User: This site on a YheC/YheD family protein from Bacillales mixes positively charged lysines and arginines with nonpolar patches. How can a nanobody satisfy both, when those charges are already well solvated by water?

Target: MRQVADKWNKFDVLKRHKGVARHIPPMLSYNAENLRQMLDSHDFIVAKPLIGTGGNGVVKIVKISEDLYSCHYRRKNVKLDSWNKLIEHINRIRRGRNYMLQKGIHLITIQGKPVDYRVKMVKDKSIWKITAVVARVARTGQFVTNLCNGGTMLKGFEALRSTYPSNTAKLKKRTMTGVARTSTRLLEKEYPGIGSLGFDFGVDQKGKIWMFEVNTRPS

Starting nanobody: EVQLVESGGGVVQPGGSLRLSCAASGFTIRLDDMYWYRQAAGIERELIASIYVLGFIEYVKSVKGRFTISRDNSENTMYLQMNSLRAEDTGLYYCAKLKDDDDDDVVLNDEKYLYWGQGTLVTVSS

Folding the sequences together gives this model.
């Protein structure tokens, strides 16, 4: 099966469709000026390597006040009392890799822990099938919900029903799967030969559904 | 119960037009991806057109530019406008939708993923 590792390229394809694009958080390529712009415009920023899996290299960045920042990487949350210290710290994490910046989404929680949702798609013969819709609950003290980082897995509908009435939970799940199906066709049209896709969604505290990652070899 | 009922098939000359209808019940057509398939005698069903809930539309090469898929949400009905018909368009035409699953543990083969109508016959002959 064909693999498409670069996150920016996949989102660039998806942003061409207005119905899908409305579910994609604002994003810019990483540089210091773009980071400043996004920190001034949003509550927090997630910085991600363009190529990578398992939440590896993902950083949460918050502007606490003028010249005071926090940076959450893996299990450590450090405060940085200047712009230059923030940039140096991020550069040590990046290790020369190309990164993207994405608006941070305040996710709904289960028992105080953020939740995201993965829709898994596999092509079987000529038909793309949804093989899983799972919710992933973050480990205490982390913002990354991937199971490799110690998160807890639930059935996606079950997790949605813990927050919403059944009819609303069904509509949220259908929104996620509908976006995933259209996105799958857009990606396959641009990248013939893909056969497995994972889409990571979150629901914000206003009930809006956001897609913040697409993987061509989800596990 | 989900039901799909195709209609509008018939006999038409090459170069002619037909409009197929797919009346849906048991679900809201606006909320689902919908498909048209066709089956020539002795051949497996072929996907020919798709309309997705987000409005994305696809056609296979053999019908692109000649066929138009659409839906009328107020009538809960999908359509296939077929223009410039050719002899090779002869076959049984089916509408289909993916099965909804309220449970997240679906492990199915292909036949279990789709609801089908009974089909409507299109014959293109001189």
């Amino acid at each position: 099966m064909r693999q498409v590792a670069d996150k920016w390229n996949k989102f660039d394809v998806l942003k061409r469709h207005k119905g899908v694009a409305r579910h994609i958080p604002p994003m810019l390529s990483y540089n210091a000026e773009n980071l400043r712009q996004m920190l001034d415009s949003h509550d927090f920023i997630v910085a991600k390597p363009l190529i990578g899996t398992g939440g590896n290299g993902v950083v949460k960045i918050v502007k606490i006040s003028e010249d005071l920042y926090s940076c959450h990487y893996r299990r450590k949350n450090v405060k940085l009392d200047s712009w230059n210290k923030l940039i140096e710290h991020i550069n040590r994490i990046r290790r020369g890799r190309n990164y993207m910046l994405q608006k941070g989404i305040h996710l709904i929680t289960i028992q105080g822990k953020p939740v995201d949702y993965r829709v898994k798609m596999v092509k079987d013969k000529s038909i793309w099938k949804i093989t899983a819709v799972v919710a992933r609950v973050a480990r205490t003290g982390q913002f990354v919900t991937n199971l490799c980082n110690g998160g807890t897995m639930l059935k996606g509908f079950e997790a949605l029903r813990s927050t919403y009435p059944s009819n609303t939970a069904k509509l949220k799940k259908r929104t996620m799967t509908g976006v995933a199906r259209t996105s799958t066709r857009l990606l396959e049209k641009e990248y013939p030969g893909i056969g497995s896709l994972g889409f990571d969604f979150g629901v914000d505290q206003k009930g809006k559904i956001w897609m913040f990652e697409v993987n061509t070899r989800p596990s | 119960e989900v039901q799909l009922v195709e209609s509008g098939g018939g006999v038409v000359q090459p170069g002619g037009s037909l409009r197929l209808s797919c009346a849906a019940s048991g679900f809201t057509i606006r909320l689902d991806d919908m498909y048209w398939y066709r089956q020539a005698a002795g051949i497996e069903r072929e996907l020919i057109a798709s309309i997705y809930v987000l409005g994305f539309i696809e056609y296979v090469k053999s019908v692109k530019g000649r066929f138009t898929i659409s839906r009328d949400n107020s009538e809960n009905t999908m359509y296939l406008q077929m223009n410039s018909l050719r002899a090779e368009d002869t076959g049984l035409y089916y509408c289909a939708k993916l099965k909804d699953d309220d449970d997240d543990d679906v492990v199915l083969n292909d036949e279990k993923y789709l609801y089908w109508g009974q089909g409507t016959l299109v014959t293109v002959s001189s």

Expert: Its contacts must repay the cost of displacing that water. All structures and binding outcomes here are predictions, with no measurements behind them. Numbering is sequential along each chain, rather than by an antibody scheme, and substitutions are always in the nanobody.

User: What does Y52→W/E58→W/Y113→Q do?

Expert: In CDR2, Y52 rests against target R181 and R185, and E58 forms a salt bridge with R185. Y113 in CDR3 has no steady partner. Predicted affinity decreases, and the mutant has no reliable pose. Neighbouring tryptophans might crowd each other, but no substitution is tested separately.

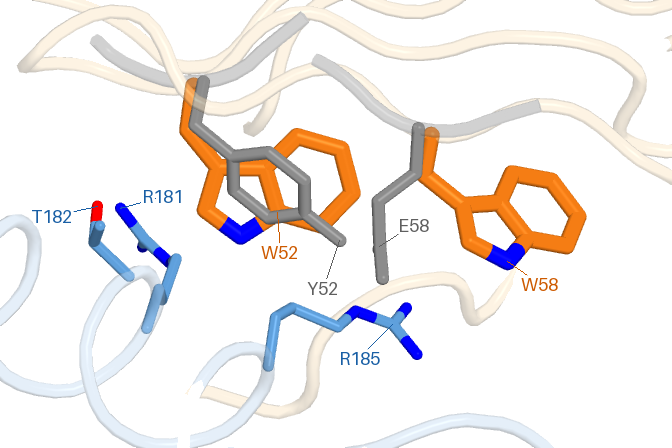
Y52→W/E58→W near target R181 and R185, with old side chains gray, new ones orange and target residues blue. In every panel, a dashed line is a polar contact in that particular model; the description keeps to bonds found in a majority of the models.

User: What about L54→D/G55→D/Y113→S?

Expert: L54 in CDR2 lies against target V20, V179 and T182, G55 grazes target H17, and Y113 makes no lasting contact. Relative to the start, predicted affinity decreases. No clear binding mode emerges, possibly because carboxylates are costly to bury against a largely nonpolar patch.

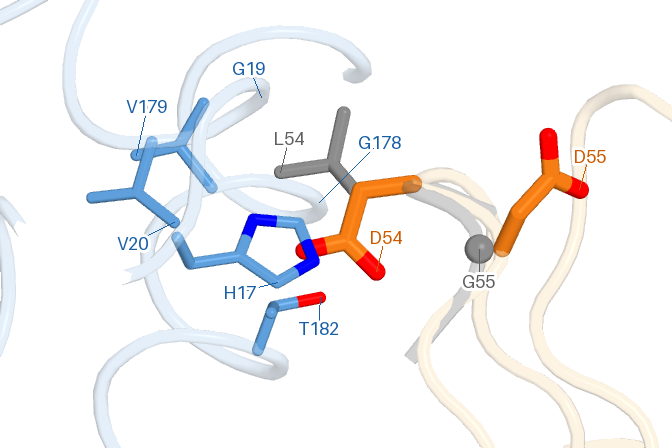
L54→D/G55→D overlaid on the earlier pose, near target H17, V20, V179 and T182.

User: And Y52→Q/L54→Y/N109→Q?

Expert: Y52 meets the target arginines, L54 occupies that patch, and N109 in CDR3 brushes target K129. Predicted affinity decreases, with the placement uncertain. Glutamine may offer the arginines too little surface, or tyrosine may fit the patch poorly.

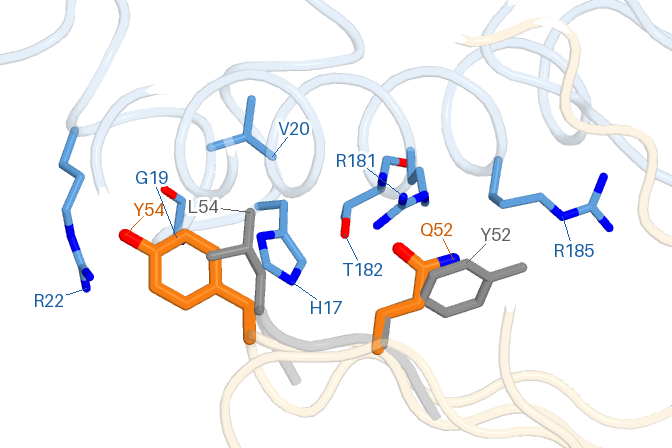
Y52→Q/L54→Y overlaid on the earlier pose, near target V20, R181, T182 and R185.

User: How does L98→D fare alone?

Expert: L98 in CDR3 leans on target R181. The substitution decreases predicted affinity and leaves no dependable pose. A nearby arginine does not guarantee a salt bridge: in these surroundings, aspartate may fail to make up for the lost packing.

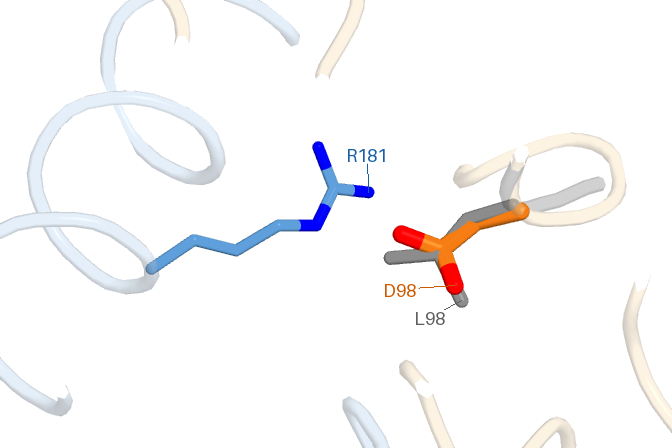
L98→D overlaid on the earlier pose, beside target R181.

User: What happens with D33→R/D110→L?

Expert: D33 in CDR1 pairs with target R181, and D110 in CDR3 with target K129. Predicted affinity decreases, so the start remains the working design. The mutant cannot be placed reliably, plausibly because it removes these acids and sets a positive charge against R181.

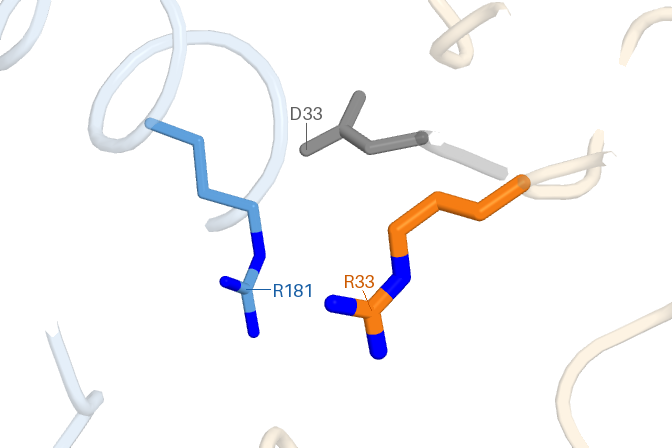
D33→R beside target R181.

User: What about E58→W/D102→E?

Expert: E58 forms a salt bridge with target R185, as D102 in CDR3 does with target K170. Predicted affinity increases, and this becomes the working design. W58 lies against R185, while E102 only skims target F157 and K173. Elsewhere, framework E44 pairs with target K125 and N109 settles against target K129, though V53 leaves target G178. Tryptophan's broad ring may suit arginine, but the credit cannot be divided between the substitutions.

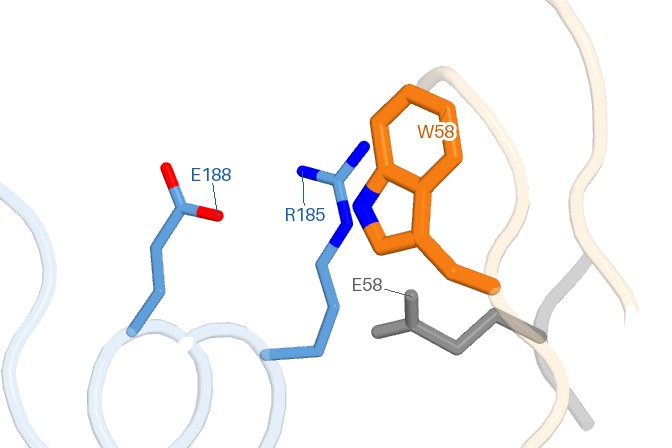
E58→W near target R185 and E188.

User: From there, what does L54→N/N109→R do?

Expert: L54 now touches target G19, V179 and T182, with a backbone hydrogen bond to target H17. N109 rests on target W128 and K129. Predicted affinity decreases sharply, and the pose is unresolved. Asparagine may be too polar for the patch, and arginine may repel K129.

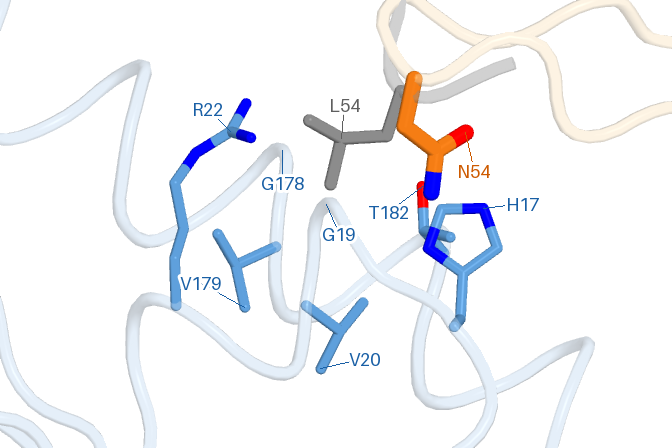
L54→N overlaid on the earlier pose, near target H17, G19, V179 and T182.

User: And V107→L?

Expert: V107 in CDR3 sits against I130 on a target strand. This substitution alone greatly decreases predicted affinity. There is no trustworthy pose to explain why, but both residues are nonpolar, so valine's smaller, beta-branched shape may matter.

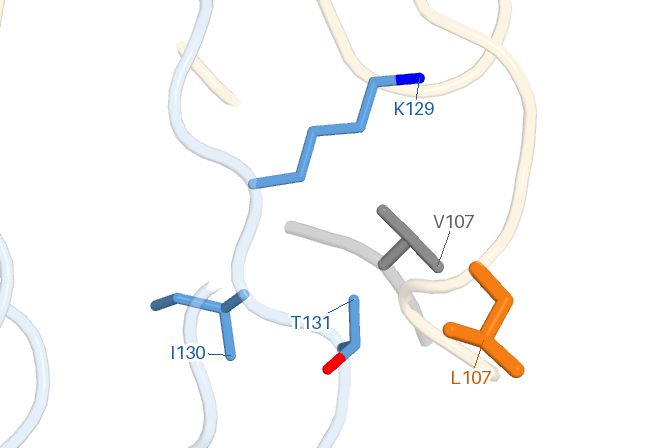
V107→L near target K129, I130 and T131.

User: How about W58→Q/N109→E?

Expert: W58 covers target R185, and N109 contacts target W128 and K129. A large decrease in predicted affinity follows, without a settled pose. Losing the aromatic surface may outweigh any attraction between glutamate and K129.

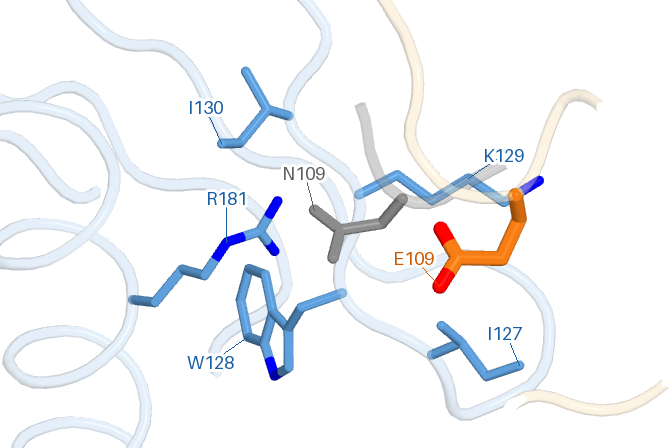
N109→E near target W128 and K129.

User: What comes of L98→G/E102→D?

Expert: L98 contacts target R181, while E102 lightly touches target F157 and K173. Predicted affinity decreases steeply, and the binding geometry is uncertain. Glycine offers R181 no side chain and may loosen the loop, although shortening E102 could also contribute.

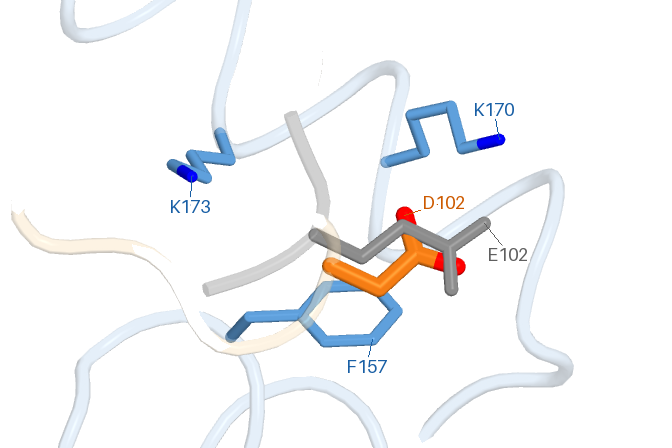
E102→D near target F157, K170 and K173.

User: And W58→Y/D101→E/L108→I?

Expert: W58 meets target R185. In CDR3, D101 has a backbone hydrogen bond to target K173, and L108 grazes target I130. Predicted affinity decreases greatly, leaving the working design unchanged. No reliable contacts remain to reveal the cause, but chemically similar residues need not be interchangeable.

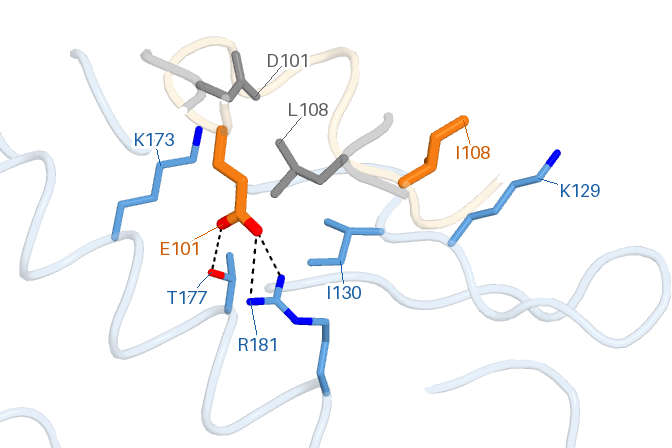
D101→E/L108→I near target I130 and K173.

User: What does F56→L do?

Expert: F56 in CDR2 lies against R185 and L186 on a target helix. Predicted affinity increases, and L56 joins the working design. It keeps those partners and also reaches target T182, while N109 loosens from target K129. The smaller, branched side chain probably fits this helical surface better than a rigid ring.

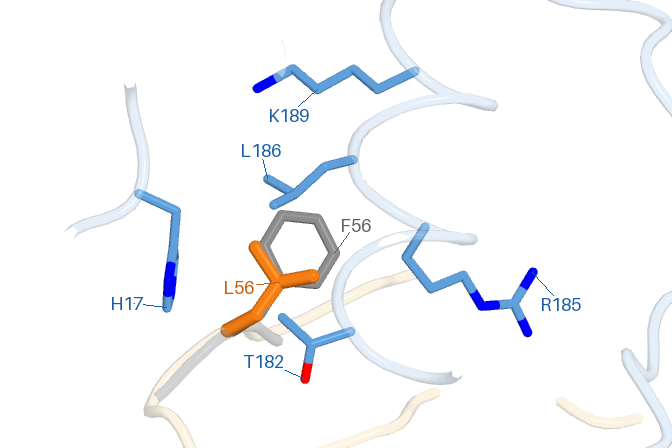
F56→L near target T182, R185 and L186.

User: What about D32→E/L98→D/N109→G?

Expert: D32 in CDR1 pairs with target R174, L98 rests on target R181, and N109 just reaches target K129. Together the substitutions increase predicted affinity, and all enter the working design. E32 keeps the R174 salt bridge, D98 forms one with R181, and G109 skims target I127, K129 and R181. Nanobody Y35 gains a hydrogen bond to R181, D100 a salt bridge to target K170, and D101 a backbone hydrogen bond to target K173.

Since L98→D alone is unfavorable in the starting design, context appears to matter. Glycine might let the loop position the aspartate, but the other accumulated substitutions could contribute too.

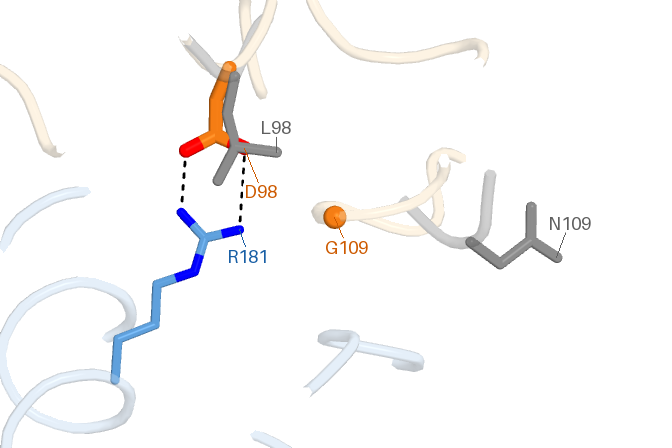
L98→D/N109→G beside target R181, with the earlier nanobody overlaid on the mutant's pose.

User: How does D98→W/V107→W/L108→M fare?

Expert: D98 pairs with target R181, V107 touches target K129 and T131, and L108 lies against target I130, their backbones hydrogen bonded. Predicted affinity decreases sharply. W98 rests on R181 and W107 on T131, while M108 merely brushes K129. Also lost are the links from Y35 to R181, D100 to target K170, and D104 to the backbone of target E158. The bulky rings may displace CDR3 from its polar partners.

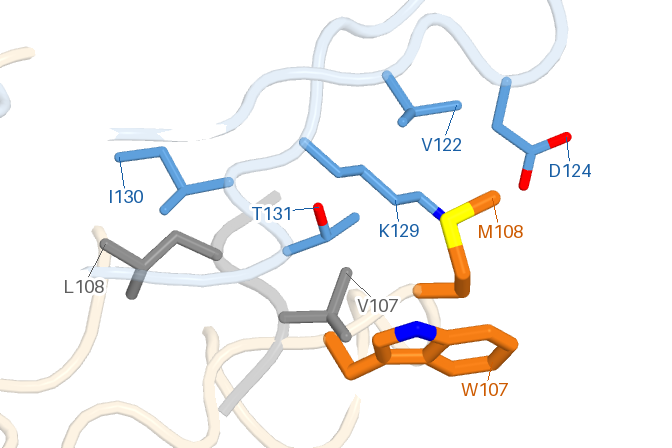
V107→W/L108→M near target K129, I130 and T131, with the earlier nanobody overlaid on the mutant's pose.

User: And L54→Q/L56→F/D105→F?

Expert: L54 occupies the patch around target V179, L56 contacts target T182, R185 and L186, and D105 in CDR3 pairs with target K155. There is a large decrease in predicted affinity, with no convincing pose. A polar residue in the patch, the returning ring and the removed charge may each contribute.

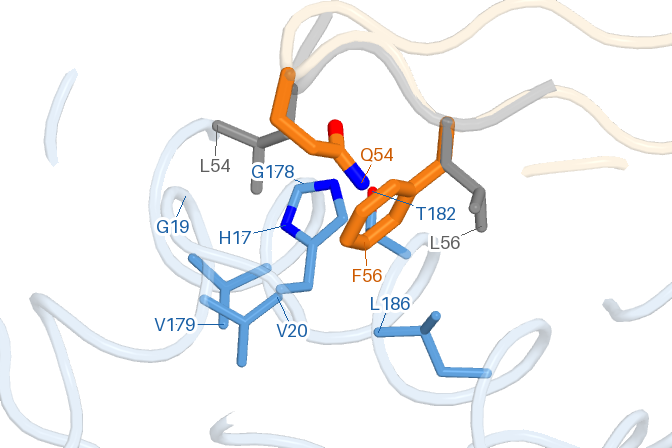
L54→Q/L56→F overlaid on the earlier pose, near target V179, T182 and L186.

User: What happens with E32→D/L56→F?

Expert: E32 pairs with target R174, and L56 meets target T182, R185 and L186. Predicted affinity decreases, so the working design stands. Both replacements keep those partners, and nanobody Y37 gains contact with target I127, but D100 loses its salt bridge to target K170. The contacts explain little, though the result agrees with the earlier preference for L56.

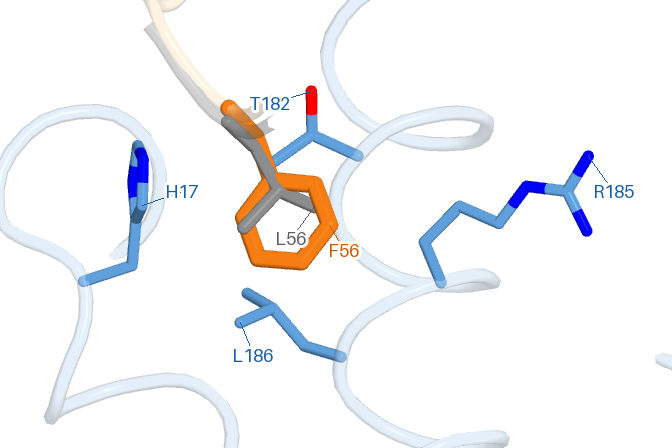
L56→F near target T182, R185 and L186.

User: Which design is best overall?

Expert: The working design carrying D32→E/F56→L/E58→W/L98→D/D102→E/N109→G. Its predicted affinity increases greatly over the start, and its interface is modelled with confidence.

Final nanobody: EVQLVESGGGVVQPGGSLRLSCAASGFTIRLEDMYWYRQAAGIERELIASIYVLGLIWYVKSVKGRFTISRDNSENTMYLQMNSLRAEDTGLYYCAKDKDDEDDDVVLGDEKYLYWGQGTLVTVSS

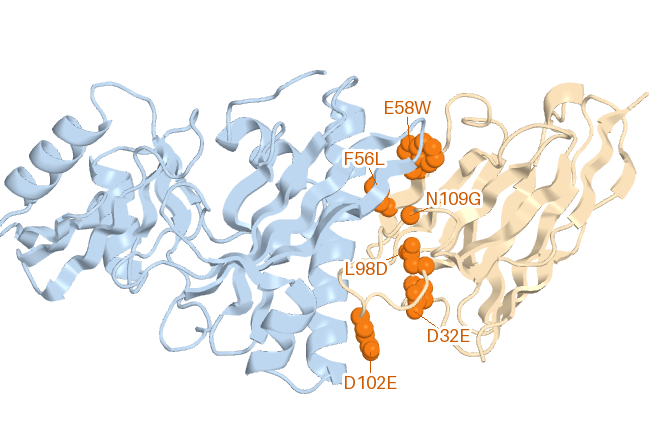
The whole final complex, with the target pale blue, the nanobody pale orange and side chains that differ from the start as orange spheres.

User: What does this target want from a binder?

Expert: The predictions favor acids facing its positive charges: E32 at target R174, D33 and D98 at R181, D100 at K170, D104 at K173, D105 at K155, D110 at K129, and E44 at K125. Most of these pairings are not tested individually, and D98 is favored only in company, here including G109.

Along the target helix, they favor leucines at nanobody positions 54 and 56, with aromatic Y52 and W58 against target R185. Along the target strand, they favor compact V107 beside L108, whose backbone bonds to target I130.

They argue against leucine at 107 and phenylalanine at 56, each compared in isolation. Less directly, the combined mutants argue against polar or aromatic replacements for L54, bulky rings in these CDR3 contacts, and arginines facing the target's own positive charges.